# Shaping a minibinder against a GIY-YIG nuclease

The surface in question belongs to a GIY-YIG nuclease family protein from Thermosphaera aggregans. It spans the C-terminal strand and tail of the chain, neighbouring strand residues and two helical stretches, and it mixes hydrophobic side chains with charged ones.

Target sequence: MSIREDALDSPGCYVLALIVSKNLEVKTRSSFFQIPKGVYFYVGSARGAGGVKARVFRHILRQGGRHWHIDYLLGAEEVYVSGFYAIPSQKEWDCEVEVARALSTALKPIPGFGCTDKVKDVSHLFECNHSLEDCLAIVYELLREKVREPSWFQNI

Starting minibinder, 73 residues: FSSKKRLTEEEKRYIRELKKENGLKDVSIFQVPVSSSSGDVVFVMWLPGDELLYFDDGKDLLEALEEYVEERR

Modelled complex:
Amino acid sequence: MSIREDALDSPGCYVLALIVSKNLEVKTRSSFFQIPKGVYFYVGSARGAGGVKARVFRHILRQGGRHWHIDYLLGAEEVYVSGFYAIPSQKEWDCEVEVARALSTALKPIPGFGCTDKVKDVSHLFECNHSLEDCLAIVYELLREKVREPSWFQNI
Amino acid sequence: FSSKKRLTEEEKRYIRELKKENGLKDVSIFQVPVSSSSGDVVFVMWLPGDELLYFDDGKDLLEALEEYVEERR
């Protein structure tokens, strides 16, 4: 079974796995975040044409406007994208909320990050206080058990 | 480079350096597990213009990347 057609070309959610190599201060137009060195997971969604593929690749690789909190974080050279999970979703399902809730059961939220229009959510950025390998396993199981089987794409 | 097996750290480093030396920031390469028990993977190379290429082994991935480098010269 080809993973690439189901995970990348569909609308859905993604979870970026990030390594922050030094303590950062992320200042946006309206917010300020302290981001300690460590392993992080960011939750986003892709609803447009091209699905998760188009959003993850073009958004992350481009130096677009600084509108979203994730744009400010990804702009720092100390932040490395280790890979991402992709989760295909139904058209009417708000997988972003479900994924954020799942991660919050075991990971430490960075309060208010990425949730300007989702007042029910605590955060879309989560700190993981383990090795990258352990954190990836924890997140995989949280997503599989509480949301849906994810596909993992390790960045080379 | 081995077929359907994870790249070694040395192999990953070689690919990263090849990309860096040739200014390939617009090319993304991913390793995707297809079986947790076997360690089998698929490689995805994303080129400009929304072109995705899939490879079953690292040798084919490397050949494609090297060919891309030559075509851009």

All structures and binding changes here come from a computer model that scores predicted interfaces, and none is measured. Each mutant is built on the parent, meaning the best design so far, and compared with it. Substitutions always refer to the binder.

## The binder's sheet and first helix

We begin with p.Val32Leu, which lengthens a hydrophobic side chain in the binder's first strand. The starting design cannot be placed reliably on the target, so Val32 has no assignable partners. The mutant is inferior by the score. Its placement is also uncertain, leaving no contacts to explain the result.

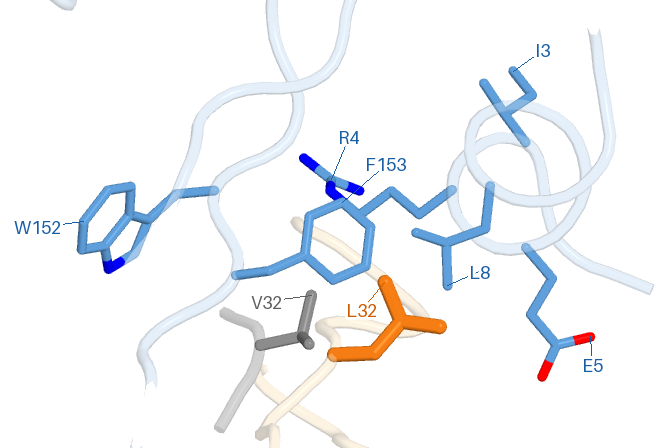
The p.Val32Leu site near target Arg4 and Phe153, with the old side chain in gray, the new one in orange and target residues in blue. Throughout, dashed lines are the polar contacts of just the one model drawn; only those that persist from model to model count as bonds in the text.

Next, p.Trp46Arg exchanges a large aromatic ring in the second strand, its contacts likewise unknown, for a flexible, positive side chain. This is predicted to diminish binding. Again no dependable arrangement emerges, and the starting design remains the parent.

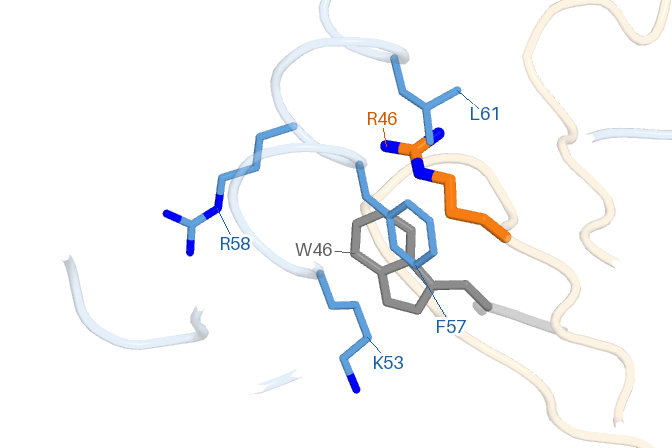
The p.Trp46Arg site with target Lys53, Phe57, Arg58 and Leu61.

The double mutant p.Lys12Ile/p.Tyr54Trp removes a charge from the first helix and enlarges a ring in the third strand. Neither old residue has defined partners. The pair is predicted to stabilize the complex, and this mutant becomes the parent.

The model now settles on a binding position. Binder Ile12 rests against Ile156, the target's C-terminal residue, while binder Trp54 lies against target Arg4 and Glu5 and hydrogen-bonds to Glu5. Isoleucine suits a hydrophobic neighbour, and tryptophan offers both a broad face and a hydrogen-bond donor. Either or both could account for the gain.

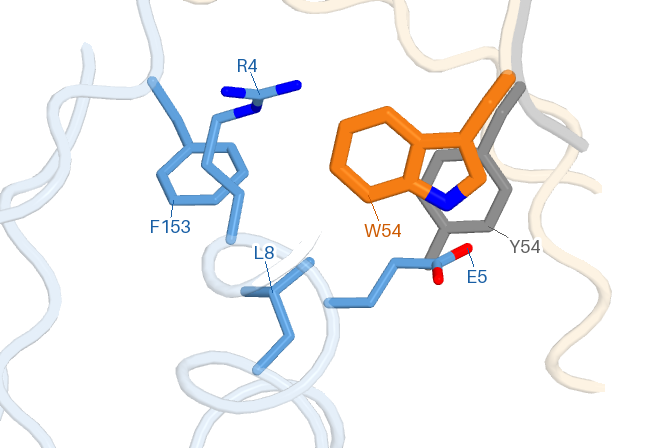
The p.Tyr54Trp substitution beside target Arg4, Glu5, Leu8 and Phe153.

## The rim around target Lys53 and Arg4

Two third-strand residues change in p.Asp50Gly/p.Leu52Glu. In the parent, Asp50 forms a salt bridge with target Lys53, and Leu52 grazes target Leu8 and Lys53. Predicted binding is essentially unchanged, so the parent stays.

Glu52 takes over the salt bridge, Gly50 hydrogen-bonds to Lys53 through its backbone, and binder Trp46 gains contact with target Leu8. However, Glu52 also sits near the like charge of target Asp9. The gains and costs may simply cancel.

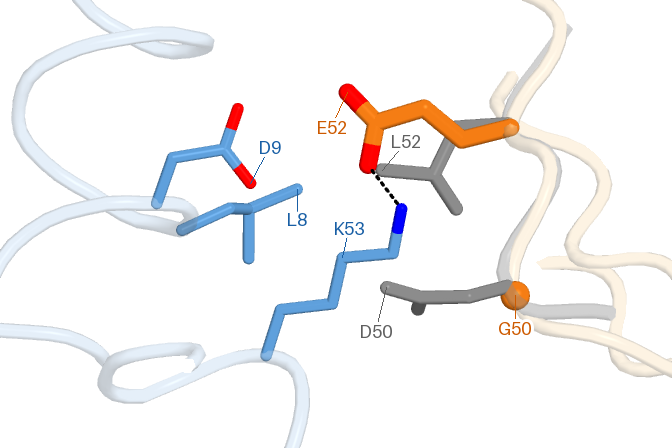
The p.Asp50Gly/p.Leu52Glu pair with target Leu8, Asp9 and Lys53.

In the loop after the first strand, p.Val34Leu extends a residue that only brushes target Arg4. The mutant is level with the parent by the score and is not kept. Leu34 finds no lasting partner, which suggests that the light contact it replaces is worth little.

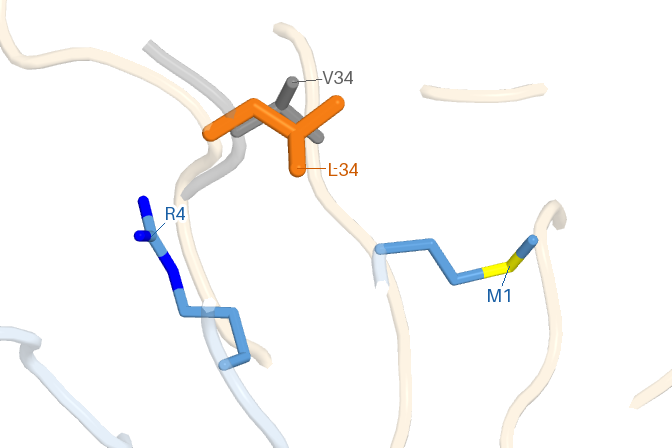
The p.Val34Leu substitution near target Met1 and Arg4.

With p.Val34Asp/p.Trp46Ala, that same loop residue by target Arg4 becomes acidic, and the binder gives up the ring that lies against target Lys53 and Phe57. The predicted stability of the complex hardly moves, and the parent is retained.

Asp34 forms a salt bridge with Arg4. Ala46 still touches Phe57, as binder Phe30 and Leu52 now do too. The large ring seems dispensable in this setting, although the new salt bridge could be masking a loss.

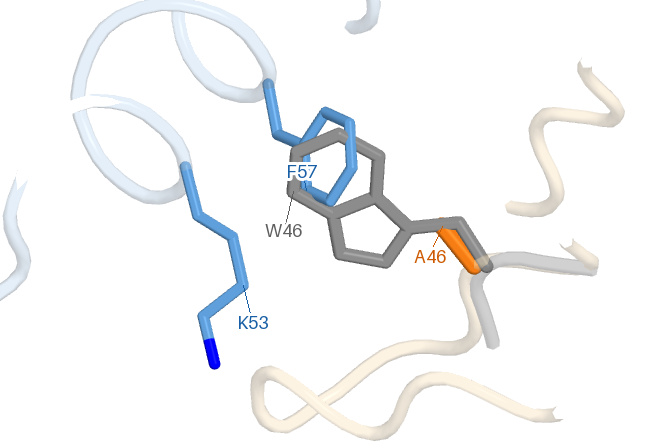
The p.Trp46Ala substitution facing target Lys53 and Phe57.

On its own, p.Val34Ser puts a small polar residue where valine skims target Arg4. It is predicted neither to boost nor to diminish binding appreciably, and it is set aside. Ser34 makes a backbone hydrogen bond to Arg4, and binder Phe30 and Leu52 again reach target Phe57. Position 34 appears permissive, as exposed loop positions often are.

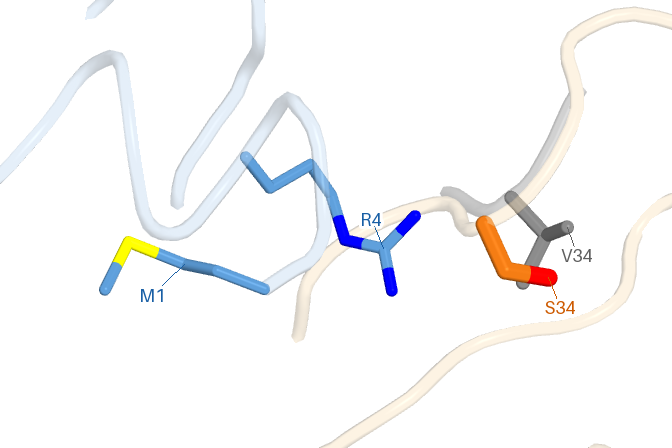
The p.Val34Ser substitution near target Met1 and Arg4.

## Along the target's C-terminal strand

The substitution p.Gln31His falls in the binder's first strand. Gln31 pairs backbone to backbone with target Gln154, makes a further hydrogen bond to it, and lies against target Ile156. Histidine is predicted to destabilize the complex and is rejected.

The binder no longer has a well-defined position. Histidine can form hydrogen bonds, but its rigid ring may be unable to reproduce the reach and geometry of glutamine's amide.

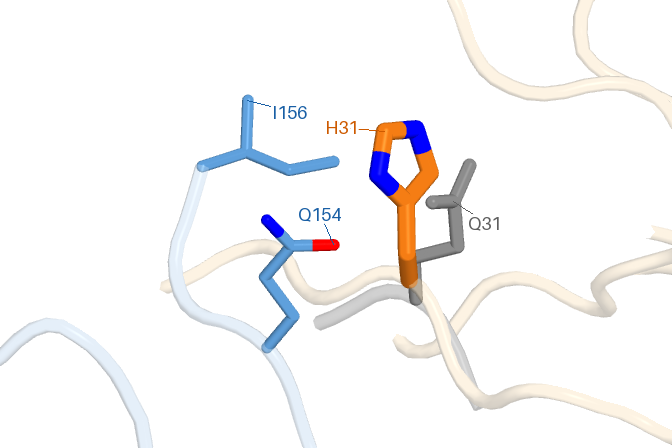
The p.Gln31His substitution with target Gln154 and Ile156.

In p.Ile15Met/p.Gln31Ile, the glutamine bonded to target Gln154 becomes hydrophobic, and a first-helix residue that lightly touches target Ile156 becomes more flexible. By the score, this mutant is inferior to the parent, which stays.

Its placement is unreliable. An isoleucine side chain cannot hydrogen-bond, which is a plausible cause, but Met15 may share the responsibility.

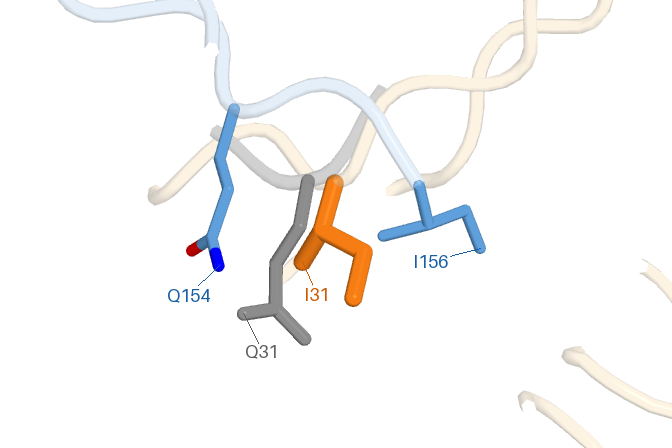
The p.Gln31Ile substitution with target Gln154 and Ile156.

Now consider p.Phe30Gly/p.Leu47Phe. Binder Phe30 nestles among target Ile60, Phe84, Phe153, Gln154 and Asn155, whereas Leu47, in the second strand, makes only glancing contact with target Phe57. The pair is predicted to diminish binding sharply and is discarded.

No trustworthy complex remains to inspect. Glycine would vacate a largely hydrophobic patch and loosen the strand, making it the natural suspect, though the added bulk at position 47 is not tested separately.

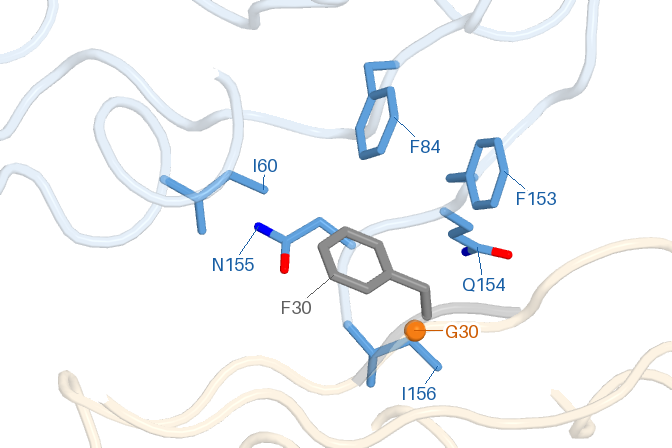
The p.Phe30Gly substitution amid target Ile60, Phe84, Phe153, Gln154, Asn155 and Ile156.

One residue earlier, p.Ile29Val trims a carbon from a side chain that lies against target Ile156, where the two backbones also share a hydrogen bond. The score leaves mutant and parent about even, so Ile29 stays.

Val29 preserves both interactions, which probably explains the tolerance. Elsewhere, binder Lys19 bonds to the Ile156 backbone and binder Val42 meets target Arg4, without a net benefit.

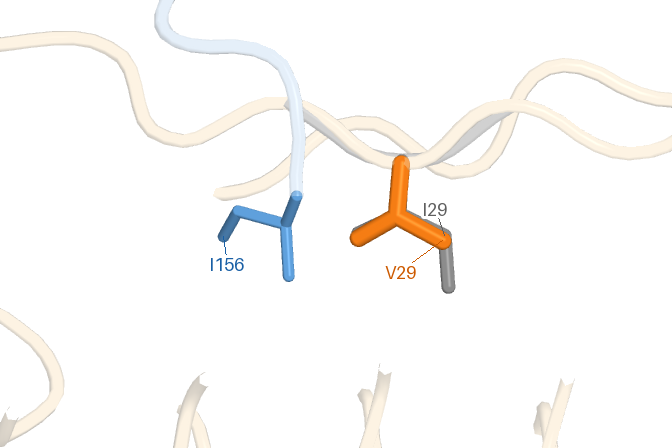
The p.Ile29Val substitution next to target Ile156.

The mutant p.Gln31Asn/p.Val42Ala shortens two side chains. Gln31 contacts target Gln154 and Ile156, while Val42, in the second strand, has no persistent target partner in the parent. Together the substitutions are predicted to destabilize the complex, and neither is carried forward.

The binding position becomes uncertain. Asparagine keeps the amide but may hold it too close to the backbone, and Ala42 could also weaken the binder's own fold. Still, every mutant that replaces Gln31 fares worse, which points to a need for its particular length and polarity.

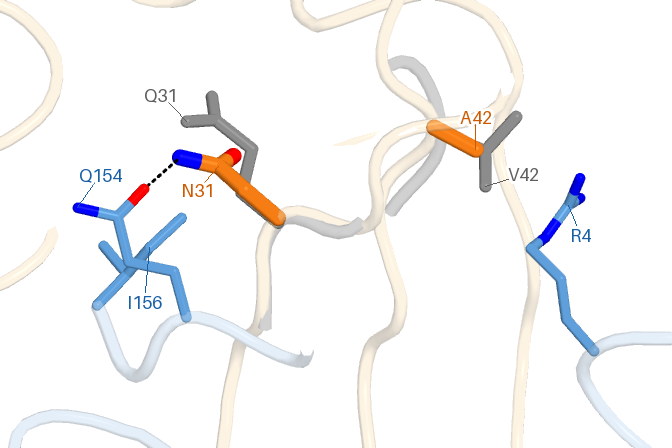
The p.Gln31Asn/p.Val42Ala pair with target Arg4, Gln154 and Ile156.

With p.Phe30Leu, an aliphatic side chain replaces the ring that touches target Ile60, Phe84, Phe153, Gln154 and Asn155. Little change in binding is predicted, and the parent keeps its phenylalanine.

Leu30 holds on to Phe84, Phe153 and Asn155 while losing the other contacts. Hydrophobic bulk, rather than aromaticity as such, seems to be what this patch needs.

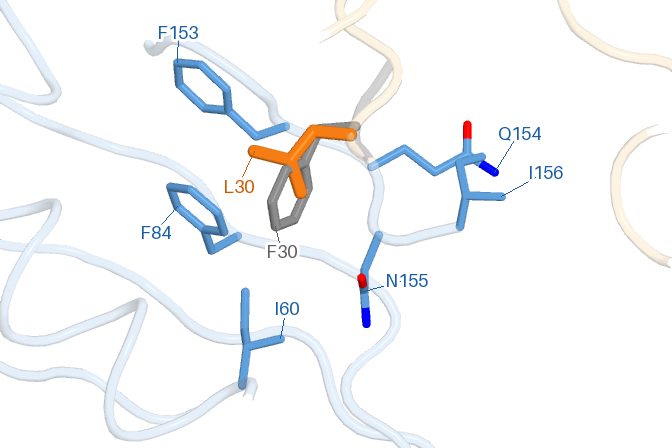
The p.Phe30Leu substitution with target Ile60, Phe84, Phe153 and Asn155.

## Positions facing target Arg4 and Ile156

A negative charge enters the second strand with p.Val42Asp, at a position that lacks any regular target contact. The predicted complex is about as stable as before, and the substitution is not adopted.

Asp42 also stays unengaged, although binder Val34 now rests against target Arg4. A charge that finds no partner apparently adds little.

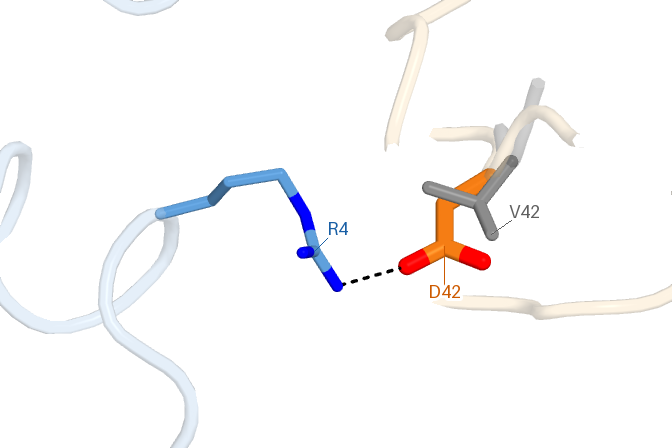
The p.Val42Asp substitution and target Arg4.

The isomeric substitution p.Ile29Leu moves the branch point of a residue that meets target Ile156 through both backbone and side chain. Neither version is clearly superior by the score, so the parent stands. Leu29 retains the hydrogen bond and the packing. As with valine, exact shape seems unimportant among these aliphatic residues.

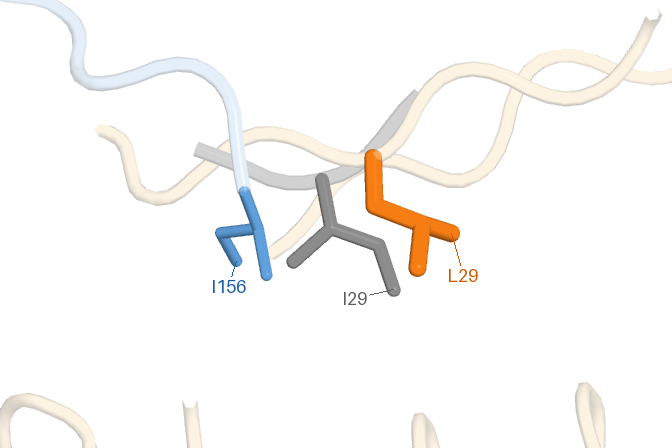
The p.Ile29Leu substitution next to target Ile156.

We return to p.Val32Leu, this time in a parent where Val32 is seen to sit against target Arg4 and Phe153. Leucine is predicted to diminish binding, and valine stays.

The model loses its confidence in the binder's position. Leucine is thus disfavored in both backgrounds, perhaps because the space is tight or because β-branched valine better supports a strand.

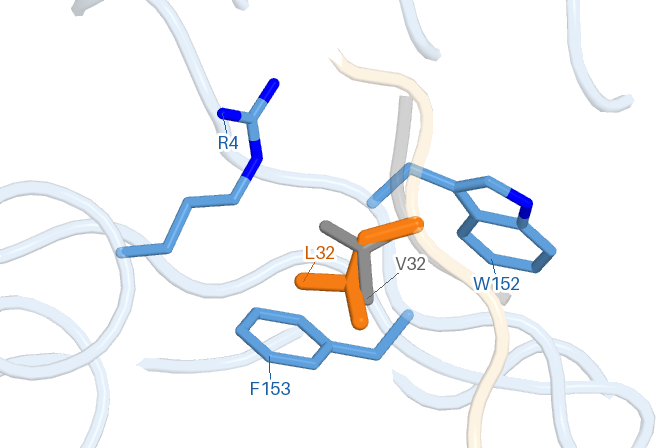
The p.Val32Leu substitution with target Arg4, Trp152 and Phe153.

In the first helix, p.Ile12Val shrinks a side chain that leans on target Ile156. The effect on predicted binding is negligible, and Ile12 is retained. Val12 reaches the same partner, so a smaller hydrophobic residue appears sufficient here.

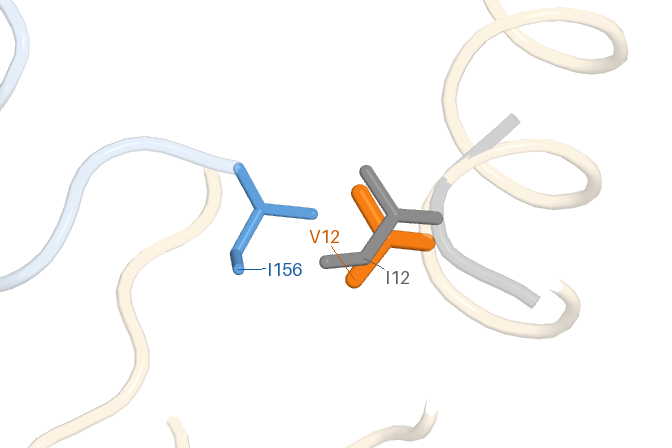
The p.Ile12Val substitution next to target Ile156.

## The helix carrying target Phe57

The substitution p.Trp46Arg also recurs, now in a parent whose Trp46 lies across target Lys53 and Phe57. The mutant is superior by the score and becomes the new parent.

Arg46 keeps contact with Phe57 but not Lys53, and binder Phe30 and Leu52 close in on Phe57. Arginine can lie well against an aromatic ring, which may help. Yet the same added contacts arise in mutants with no predicted gain, so they do not fully explain this one. Since this substitution is unfavorable in the starting design, its value evidently depends on the rest of the binder.

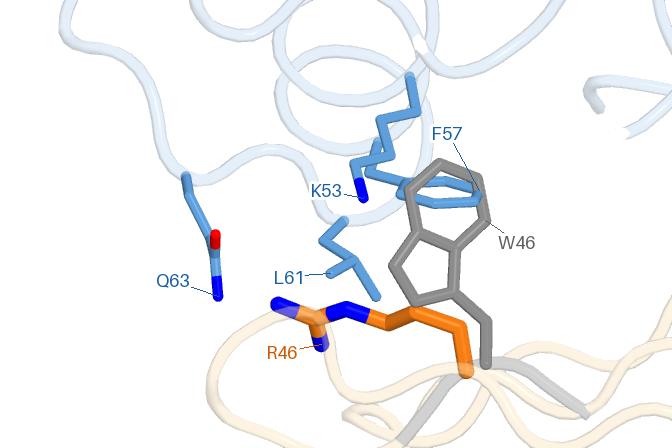
The p.Trp46Arg substitution with target Lys53, Phe57, Leu61 and Gln63.

In the first strand, p.Ser28Leu replaces a small polar residue that just reaches target Ile60 and Leu61. A large boost in binding is predicted, and the substitution is kept.

Leu28 fits against target Phe57, Ile60 and Leu61, and binder Val34 settles against target Arg4. The likely reason for the gain is that leucine buries a hydrophobic helix face that serine leaves mostly uncovered.

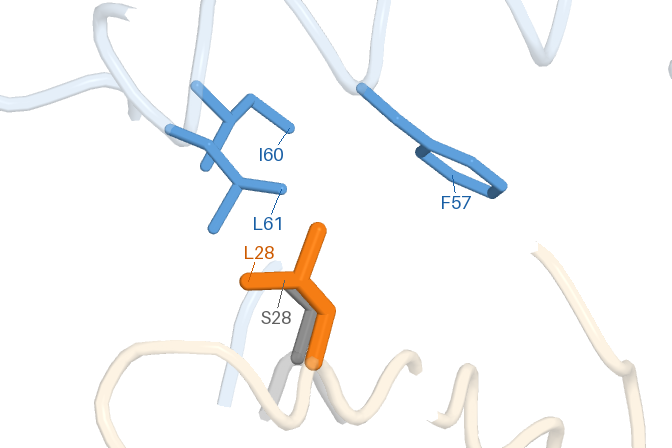
The p.Ser28Leu substitution facing target Phe57, Ile60 and Leu61.

## The assembled interface

The best design overall carries p.Lys12Ile/p.Ser28Leu/p.Trp46Arg/p.Tyr54Trp. It is far superior to the starting design by the score, and its interface is predicted with confidence.

Its sequence: FSSKKRLTEEEIRYIRELKKENGLKDVLIFQVPVSSSSGDVVFVMRLPGDELLWFDDGKDLLEALEEYVEERR

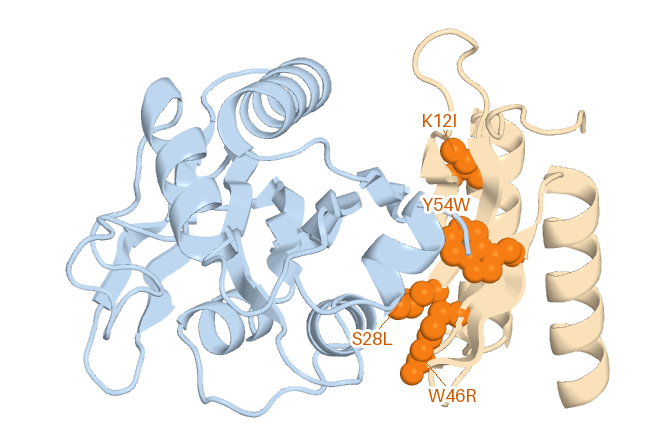
The whole final complex, with the target in pale blue, the binder in pale orange and the side chains that differ from the start as orange spheres.

## What this target wants

The predictions favor a binder strand that pairs with the target's C-terminal end, through backbone hydrogen bonds from binder positions 29 and 31 to target Ile156 and Gln154. Along that strand they favor leucine at 28 to cover the Phe57 helix, an aliphatic residue at 29, phenylalanine or leucine at 30, glutamine at 31 and valine at 32. Binder Pro33, never varied, rests on target Trp152.

Around the strand, isoleucine or valine at binder position 12 suits target Ile156, which binder Leu7 and Arg16 also contact, and Arg16 hydrogen-bonds to target Tyr80. Binder Trp54, introduced together with Ile12, covers target Arg4, Glu5 and Leu8. Once the rest of the interface is in place, arginine is preferred to tryptophan at 46, beside target Phe57.

The predictions argue against replacing Gln31, putting leucine at 32 or leaving serine at 28, and probably against stripping the side chain from 30. Mutants with new acidic residues at 34, 42 or 52 bring no clear benefit. On this surface, the modelled binding gains most clearly from covering hydrophobic side chains while the strand pairing stays intact.